Fitting a minibinder to a TY-Chap domain

How do you grip a surface where oily side chains sit right beside charged ones? That is the problem at this site on a TY-Chap central domain-containing protein from Bacteroidales. A binder has to cover methionine, leucine and isoleucine while accommodating the lysines, arginines and glutamates around them.

The target sequence is: MTRHEMVVSVLQSLGFKPQIDDEGDIFIRYQMKTFYVMGSSSDDEDYLVVVFPQMYEVNEGEETKVLAVCNKITREIKLAKVYIDQTLKNVSAGCEFYYNGEESLKTCLDKAIEILGMVRLTFIKTMRSFD

Our starting binder, 66 residues long, is: SLEARVDAFLASFTPEELAFEPAGPPGEPLSEANAAEFEGMSDEEQRAFWTDVALSFEKYLRDYVQ

Modelled complex:
């Protein structure tokens, strides 16, 4: 069983309906949000990242505040990386992990999706607290 | 009660903040489609969505916030 096949099977066992986009990337819909499960560009076969792309659009003038909020959430929420992406216009979030076999993968995906599912609400609430 | 917990959860956000959750950022292509999907839900379906989100948020705060 390939890593790609194992991820699809594990996501199905967790109750998700994984789909594959035109680039071959696996994604799910959860609570009206889209999450991607991606590997690195290297041959690091036991590494995955779950990504919540473009969860917040950075408006002109709020860059420093957004970075402070990203930093705070990354420090305070287990496993979460929250960052301005390479477009410099959007906040994204990721949970990355190494796993060892299917049972480990299931635990990691379950927790990553649970964390990332709530990070946008956390981000928005934290933005307000900096006002 | 469950209803009270969901009401308290919703009251802890502004209406604008809650709109981000189903729709995503305003002006993004998927935001319009998500808004239409959510608006197409019945009141009962929308309440079920918020109940699921509120319960998820409670568990998340217990398990993952340091």
């Amino acid at each position: 069983m390939t890593r790609h096949e194992m991820v699809v099977s594990v996501l199905q066992s967790l109750g998700f309906k994984p789909q594959i986009d035109d680039e071959g990337d696996i994604f799910i819909r959860y609570q009206m949000k889209t999450f991607y499960v991606m590997g690195s560009s290297s041959d690091d076969e036991d590494y995955l990242v779950v990504v919540f792309p473009q969860m917040y659009e950075v408006n002109e003038g709020e860059e420093t505040k957004v970075l402070a909020v990203c930093n705070k959430i990354t420090r305070e929420i287990k496993l979460a990386k929250v960052y301005i992406d390479q477009t410099l216009k959007n906040v994204s979030a990721g949970c990355e992990f190494y796993y060892n076999g299917e049972e480990s993968l299931k635990t990691c995906l379950d927790k990553a999706i649970e964390i990332l599912g709530m990070v946008r609400l956390t981000f928005i609430k934290t933005m307000r607290s900096f006002d | 009660s469950l209803e009270a917990r969901v009401d308290a959860f919703l009251a802890s956000f502004t209406p604008e903040e809650l709109a981000f959750e189903p729709a995503g950022p305003p002006g993004e292509p998927l935001s319009e489609a998500n808004a239409a999907e959510f608006e197409g839900m019945s009141d009962e379906e929308q309440r079920a969505f918020w109940t699921d989100v509120a319960l998820s948020f409670e568990k998340y705060l217990r398990d993952y916030v340091q």

Every structure and binding change here is a computer model's prediction, and none has been observed in an experiment. Each variant is made from the working design, the best so far, and compared with it.

We begin in the binder's fourth helix. Once Ser56 to Asp is made, the predicted interaction is preserved. Serine hydrogen-bonds to the target's Gln31 and rests against its Met118. Aspartate does both and adds a bond to the target's Tyr30, but the binder's Asp52 lets go of Gln31. Gain and loss may cancel, and we keep serine.

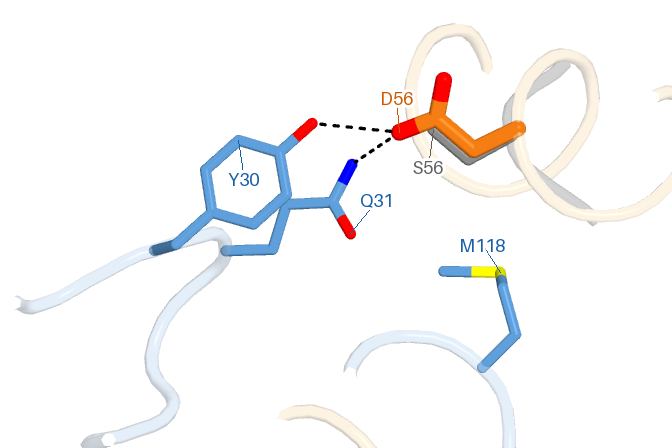
Ser56 to Asp beside the target's Tyr30, Gln31 and Met118, with the old side chain gray, the new one orange and target residues blue. Dashes in these pictures mark polar contacts in a single prediction; some don't hold up in repeat predictions, and the text doesn't count them.

When Ser56 to Thr is introduced instead, predicted binding is weakened. Threonine touches the same target residues, Gln31 and Met118, so the contacts do not explain the loss. Its branched side chain may sit less comfortably in a helix.

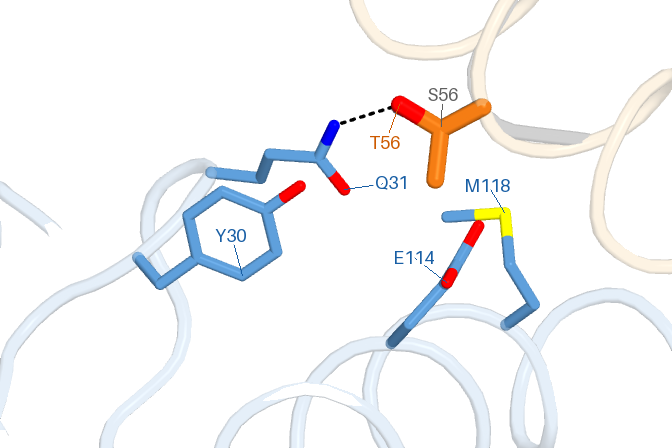
Ser56 to Thr, with the target's Tyr30, Gln31, Glu114 and Met118.

With Val53 to Trp, one turn away, the binder's hold is expected to loosen sharply. Valine simply leans on the target's Gln31. Tryptophan hydrogen-bonds to it and also reaches the target's Met118 and Leu121. More contact need not mean a better fit, and so large a ring may crowd this spot.

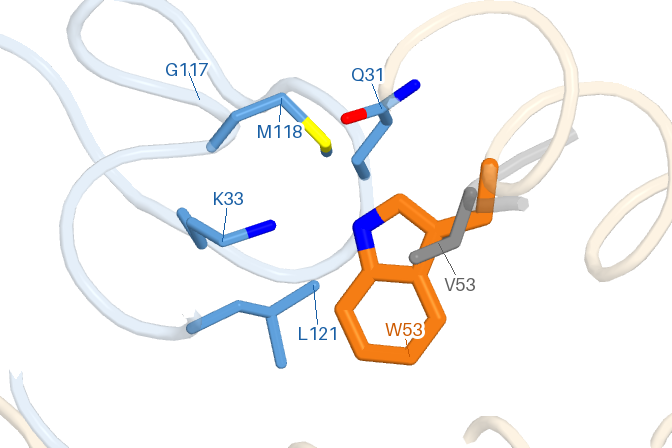
Val53 to Trp, with the target's Gln31, Lys33, Gly117, Met118 and Leu121.

Judged against the working design, Phe13 to Trp confers no real change in predicted binding. In this loop after the binder's first helix, either ring lies against the target's Leu121 and Lys125. The larger one finds no new partner, and phenylalanine stays.

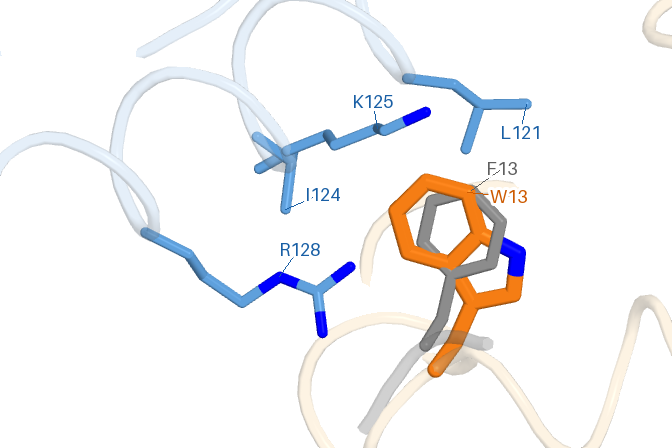
Phe13 to Trp, with the target's Leu121, Ile124, Lys125 and Arg128.

The short version for Glu37 to Tyr, Tyr64 to Gln and Gln66 to Glu together: likely worse binding. In the third helix, position 37 loses its salt bridge to the target's Arg29. In the binder's tail, Gln64 touches the target's Ile77 and Lys78 but gives up tyrosine's contacts with Lys111, Glu114 and Ile115. Glu66 loses the backbone pairing with the target's Glu76. The whole binder shifts, and we cannot blame any one mutation.

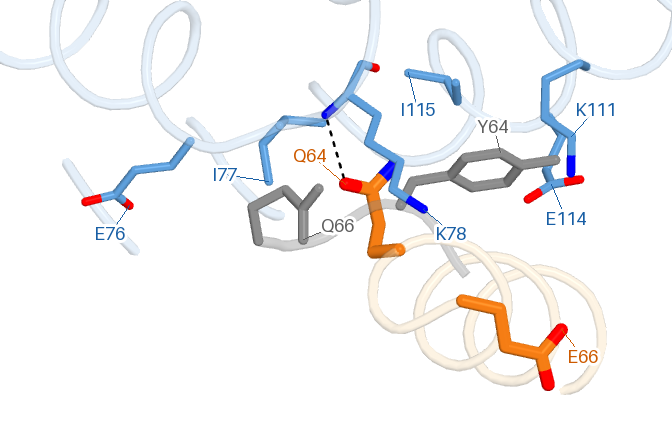
Tyr64 to Gln and Gln66 to Glu, with the target's Glu76, Ile77, Lys78, Lys111, Glu114 and Ile115.

Computed affinity following Glu17 to Leu, in the second helix, turns out lower. Leucine still lies against the target's Ile124 and Arg128, but it cannot form glutamate's salt bridge with that arginine. This suggests that the charge itself matters here.

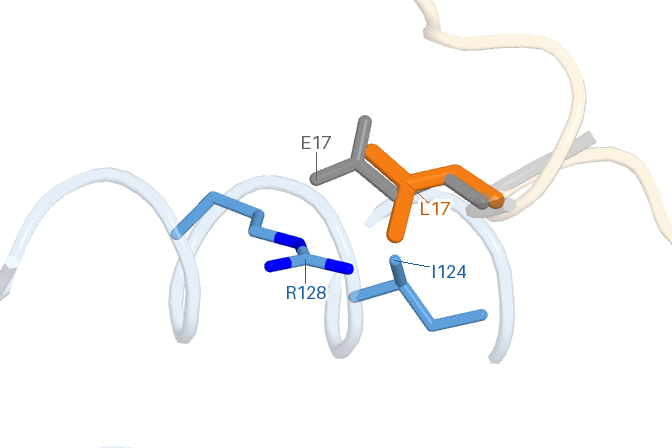
Glu17 to Leu, with the target's Ile124 and Arg128.

Once Glu21 to Gln is made, a turn further along, the modelled interaction stays about the same. Salt bridges to the target's Lys33 and Arg120 disappear, while a backbone hydrogen bond to Arg120 and contact with its Leu121 remain. Charge pairs may earn little when they barely repay the cost of shedding water. The working design is unchanged.

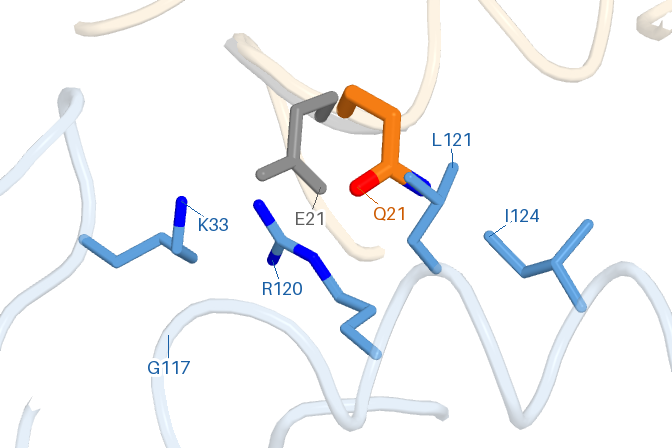
Glu21 to Gln, with the target's Lys33, Gly117, Arg120, Leu121 and Ile124.

When Gln66 to Arg is introduced at the binder's last residue, predicted binding improves. Arginine keeps the backbone pairing and packing with the target's Glu76 and loses contact with its Lys78. A positive charge near that glutamate may help, although no salt bridge appears. Arg66 joins the working design.

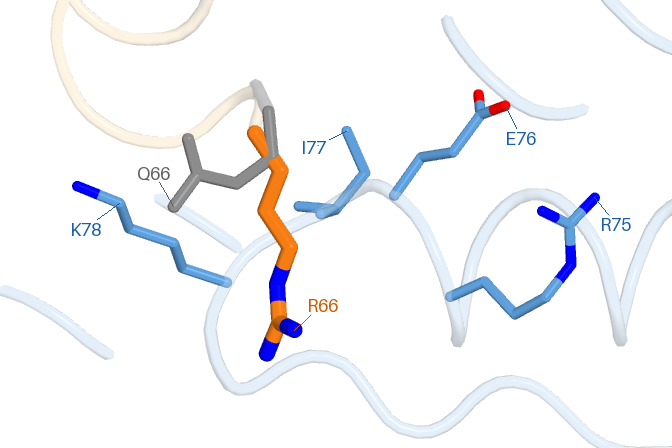
Gln66 to Arg, with the target's Arg75, Glu76, Ile77 and Lys78.

With Leu30 to Glu, in the third helix, the hold is expected to tighten. Leucine only grazes the target's Thr34, whereas glutamate hydrogen-bonds to it. The binder's Asn34 slips off the target's Met32, but a polar partner seems to suit this strand well enough to compensate. We carry Glu30 forward.

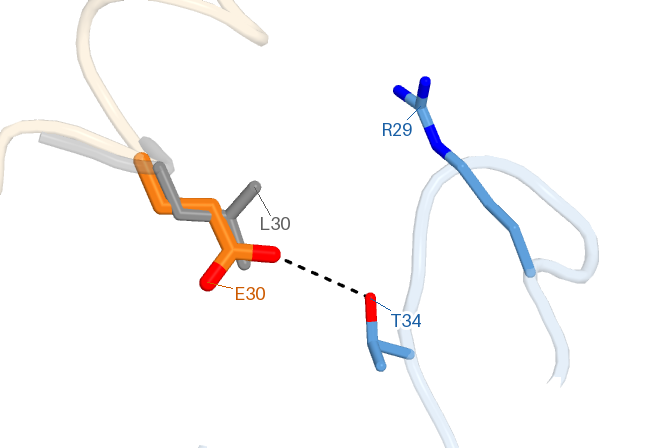
Leu30 to Glu, with the target's Arg29 and Thr34.

Judged against this updated design, Val65 to Ile leaves computed binding much as it was. Valine in the tail sits against the target's Ile77, while isoleucine merely brushes that residue and its neighbors. The extra carbon brings no evident benefit, so the variant is set aside.

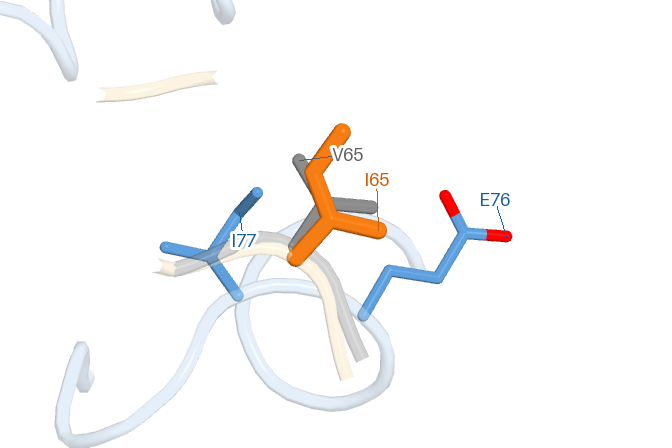
Val65 to Ile, with the target's Glu76 and Ile77.

The short version for Glu21 to Phe, Trp50 to Leu and Tyr64 to Phe: likely much worse binding. Phe21 keeps only the target's Leu121, losing the salt bridges and the backbone bond to Arg120. Phe64 packs as tyrosine does but lacks the hydroxyl that bonds to the target's Glu114. Position 50 has no steady target contact either way, though tryptophan may support the binder's own fold. Any of these could contribute.

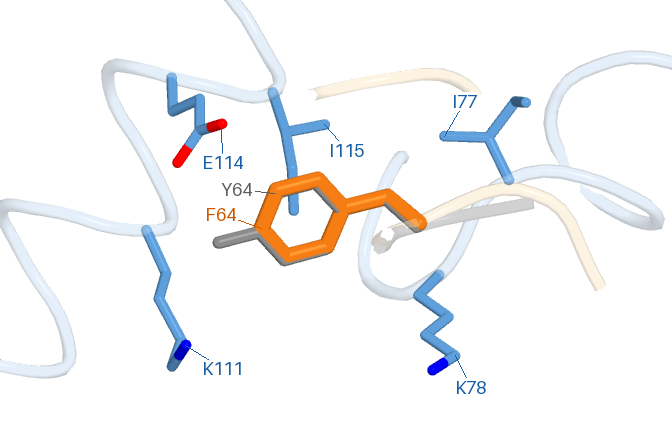
Tyr64 to Phe, with the target's Ile77, Lys78, Lys111, Glu114 and Ile115.

Predicted affinity following Glu37 to His, Phe38 to Leu and Val53 to Thr turns out far lower. His37 and Leu38 both still touch the target's Met32, but the salt bridge from position 37 to its Arg29 is gone. Thr53 gains a hydrogen bond to the target's Gln31. Further away, the binder's Ser12 loses its bond to the target's Lys125. Perhaps smaller and more polar side chains unsettle the binder's packing, but we cannot separate their effects.

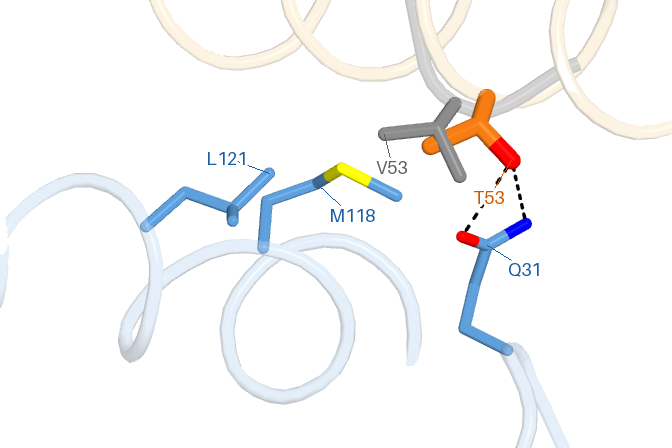
Val53 to Thr, with the target's Gln31, Met118 and Leu121.

Once Glu17 to Ala, Phe20 to Glu and Asp63 to Ser are made, the modelled interaction is badly undermined. Ala17 loses the target's Arg128 and hardly reaches its Ile124. Glu20 gains a salt bridge to the target's Arg120 but surrenders the ring's packing on Arg120 and Ile124. Ser63 keeps a backbone bond to the target's Lys78 and removes a like charge near its Glu114. Stripping the cover from Ile124 plausibly outweighs those gains, though no mutation is isolated.

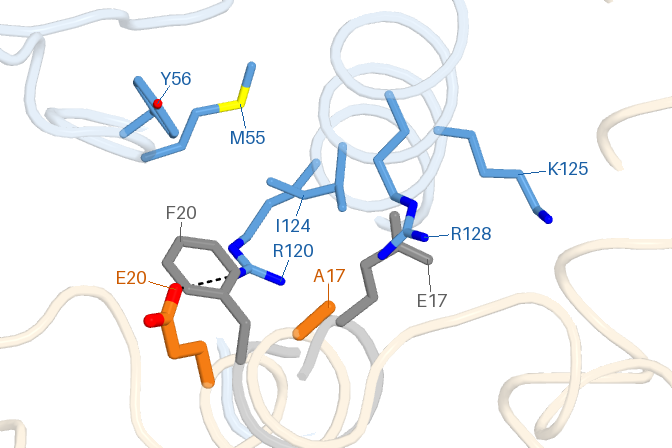
Phe20 to Glu and Glu17 to Ala, with the target's Met55, Tyr56, Arg120, Ile124, Lys125 and Arg128.

When Glu17 to Arg is introduced alone, predicted binding is greatly weakened. Position 17 leaves the target's Ile124 and Arg128 and pairs with its Asp21 as the binder moves to a different pose. The binder's Phe9 and Ser12 lose their usual contacts too. Repulsion from Arg128 is a reasonable inference, consistent with the losses seen for leucine and for the variant containing alanine.

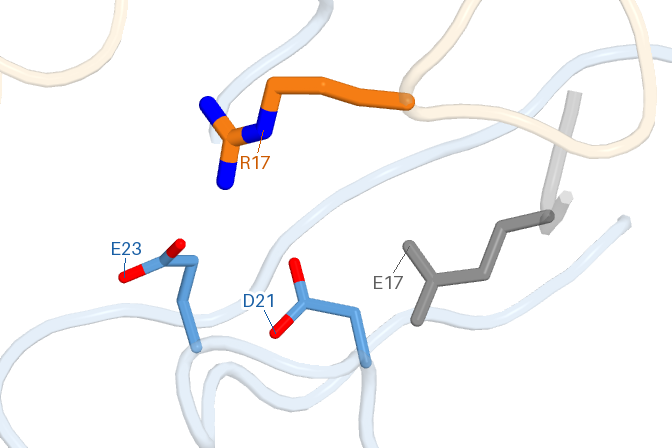
Glu17 to Arg, with the old binder laid onto the new pose and the target's Asp21 and Glu23 drawn.

With Phe20 to Tyr, Pro25 to Ala and Tyr64 to Lys all present, the hold is expected to loosen greatly. Tyr20 keeps its packing and adds a bond to the backbone of the target's Glu57. But Ala25 loses proline's loop contacts with the target's Met55 and Tyr56, and Lys64 trades tyrosine's broad footprint for the target's Ile77 alone. Those losses may mask whatever Tyr20 offers.

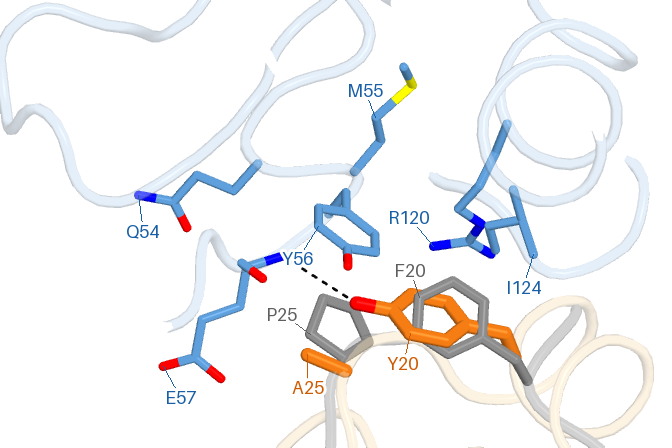
Phe20 to Tyr and Pro25 to Ala, with the target's Gln54, Met55, Tyr56, Glu57, Arg120 and Ile124.

Judged against the working design, Glu21 to Leu makes little difference to predicted binding. The salt bridges go, but leucine lies against the target's Arg120, Leu121 and Ile124. Like glutamine, and unlike phenylalanine in the earlier combination, it preserves the backbone bond to Arg120. The charge again looks dispensable, though with nothing gained we retain Glu21.

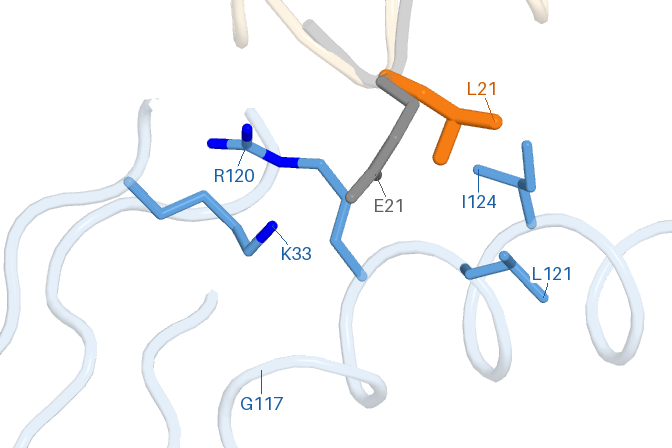
Glu21 to Leu, with the target's Lys33, Gly117, Arg120, Leu121 and Ile124.

The short version for Phe13 to Tyr, Pro22 to Val and Val65 to Ile: likely better binding. Tyr13 keeps the ring's contacts, extends to the target's Ile124 and hydrogen-bonds to the backbone of its Leu121. Val22 only skims the target's Met32, where proline packs, and Ile65 again touches lightly. Elsewhere, the binder's Glu30 gains a salt bridge to the target's Arg29. Tyrosine is a tempting explanation, since Ile65 alone changes little, but its effect is not separated from that of Val22. All three are carried forward.

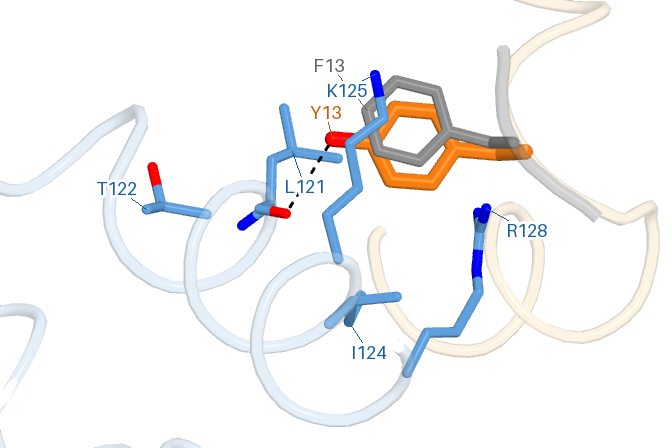
Phe13 to Tyr, with the target's Leu121, Thr122, Ile124, Lys125 and Arg128.

This gives the best design overall, carrying Tyr13, Val22, Glu30, Ile65 and Arg66. It is predicted to bind far better than the start, with a confidently modelled interface.

Its sequence is: SLEARVDAFLASYTPEELAFEVAGPPGEPESEANAAEFEGMSDEEQRAFWTDVALSFEKYLRDYIR

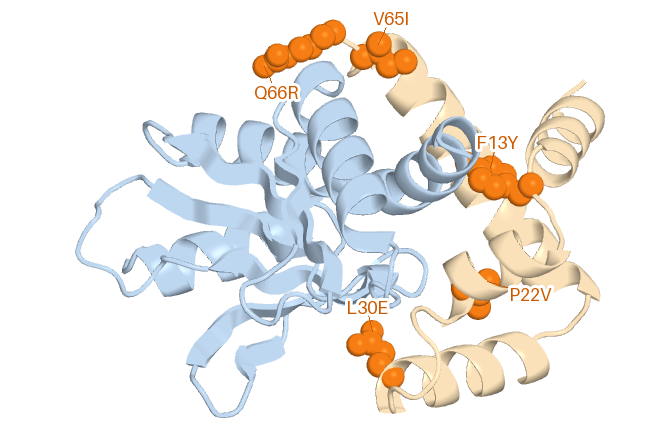
The final complex, with the target pale blue, the binder pale orange and side chains that differ from the start as orange spheres.

So what does this target want? The predictions favor aromatic cover for its helical patch of Ile115, Met118, Leu121 and Ile124, supplied by the binder's Tyr13, Phe20 and Tyr64, along with Phe9, Phe57 and Tyr60, which were never varied. Every variant replacing Tyr64 fares worse, though always with other mutations present.

Around that patch, they favor glutamate at binder position 17 facing the target's Arg128, glutamate at 30 beside its Thr34 and Arg29, and arginine at 66, with the backbone paired to its Glu76. Binder position 21 accepts glutamate, glutamine or leucine. Near the target's Gln31, compact residues are favored: valine at 53 and serine or aspartate at 56. The predictions argue against tryptophan at 53, threonine at 56 and, at 17, losing the negative charge or, worse still, reversing it.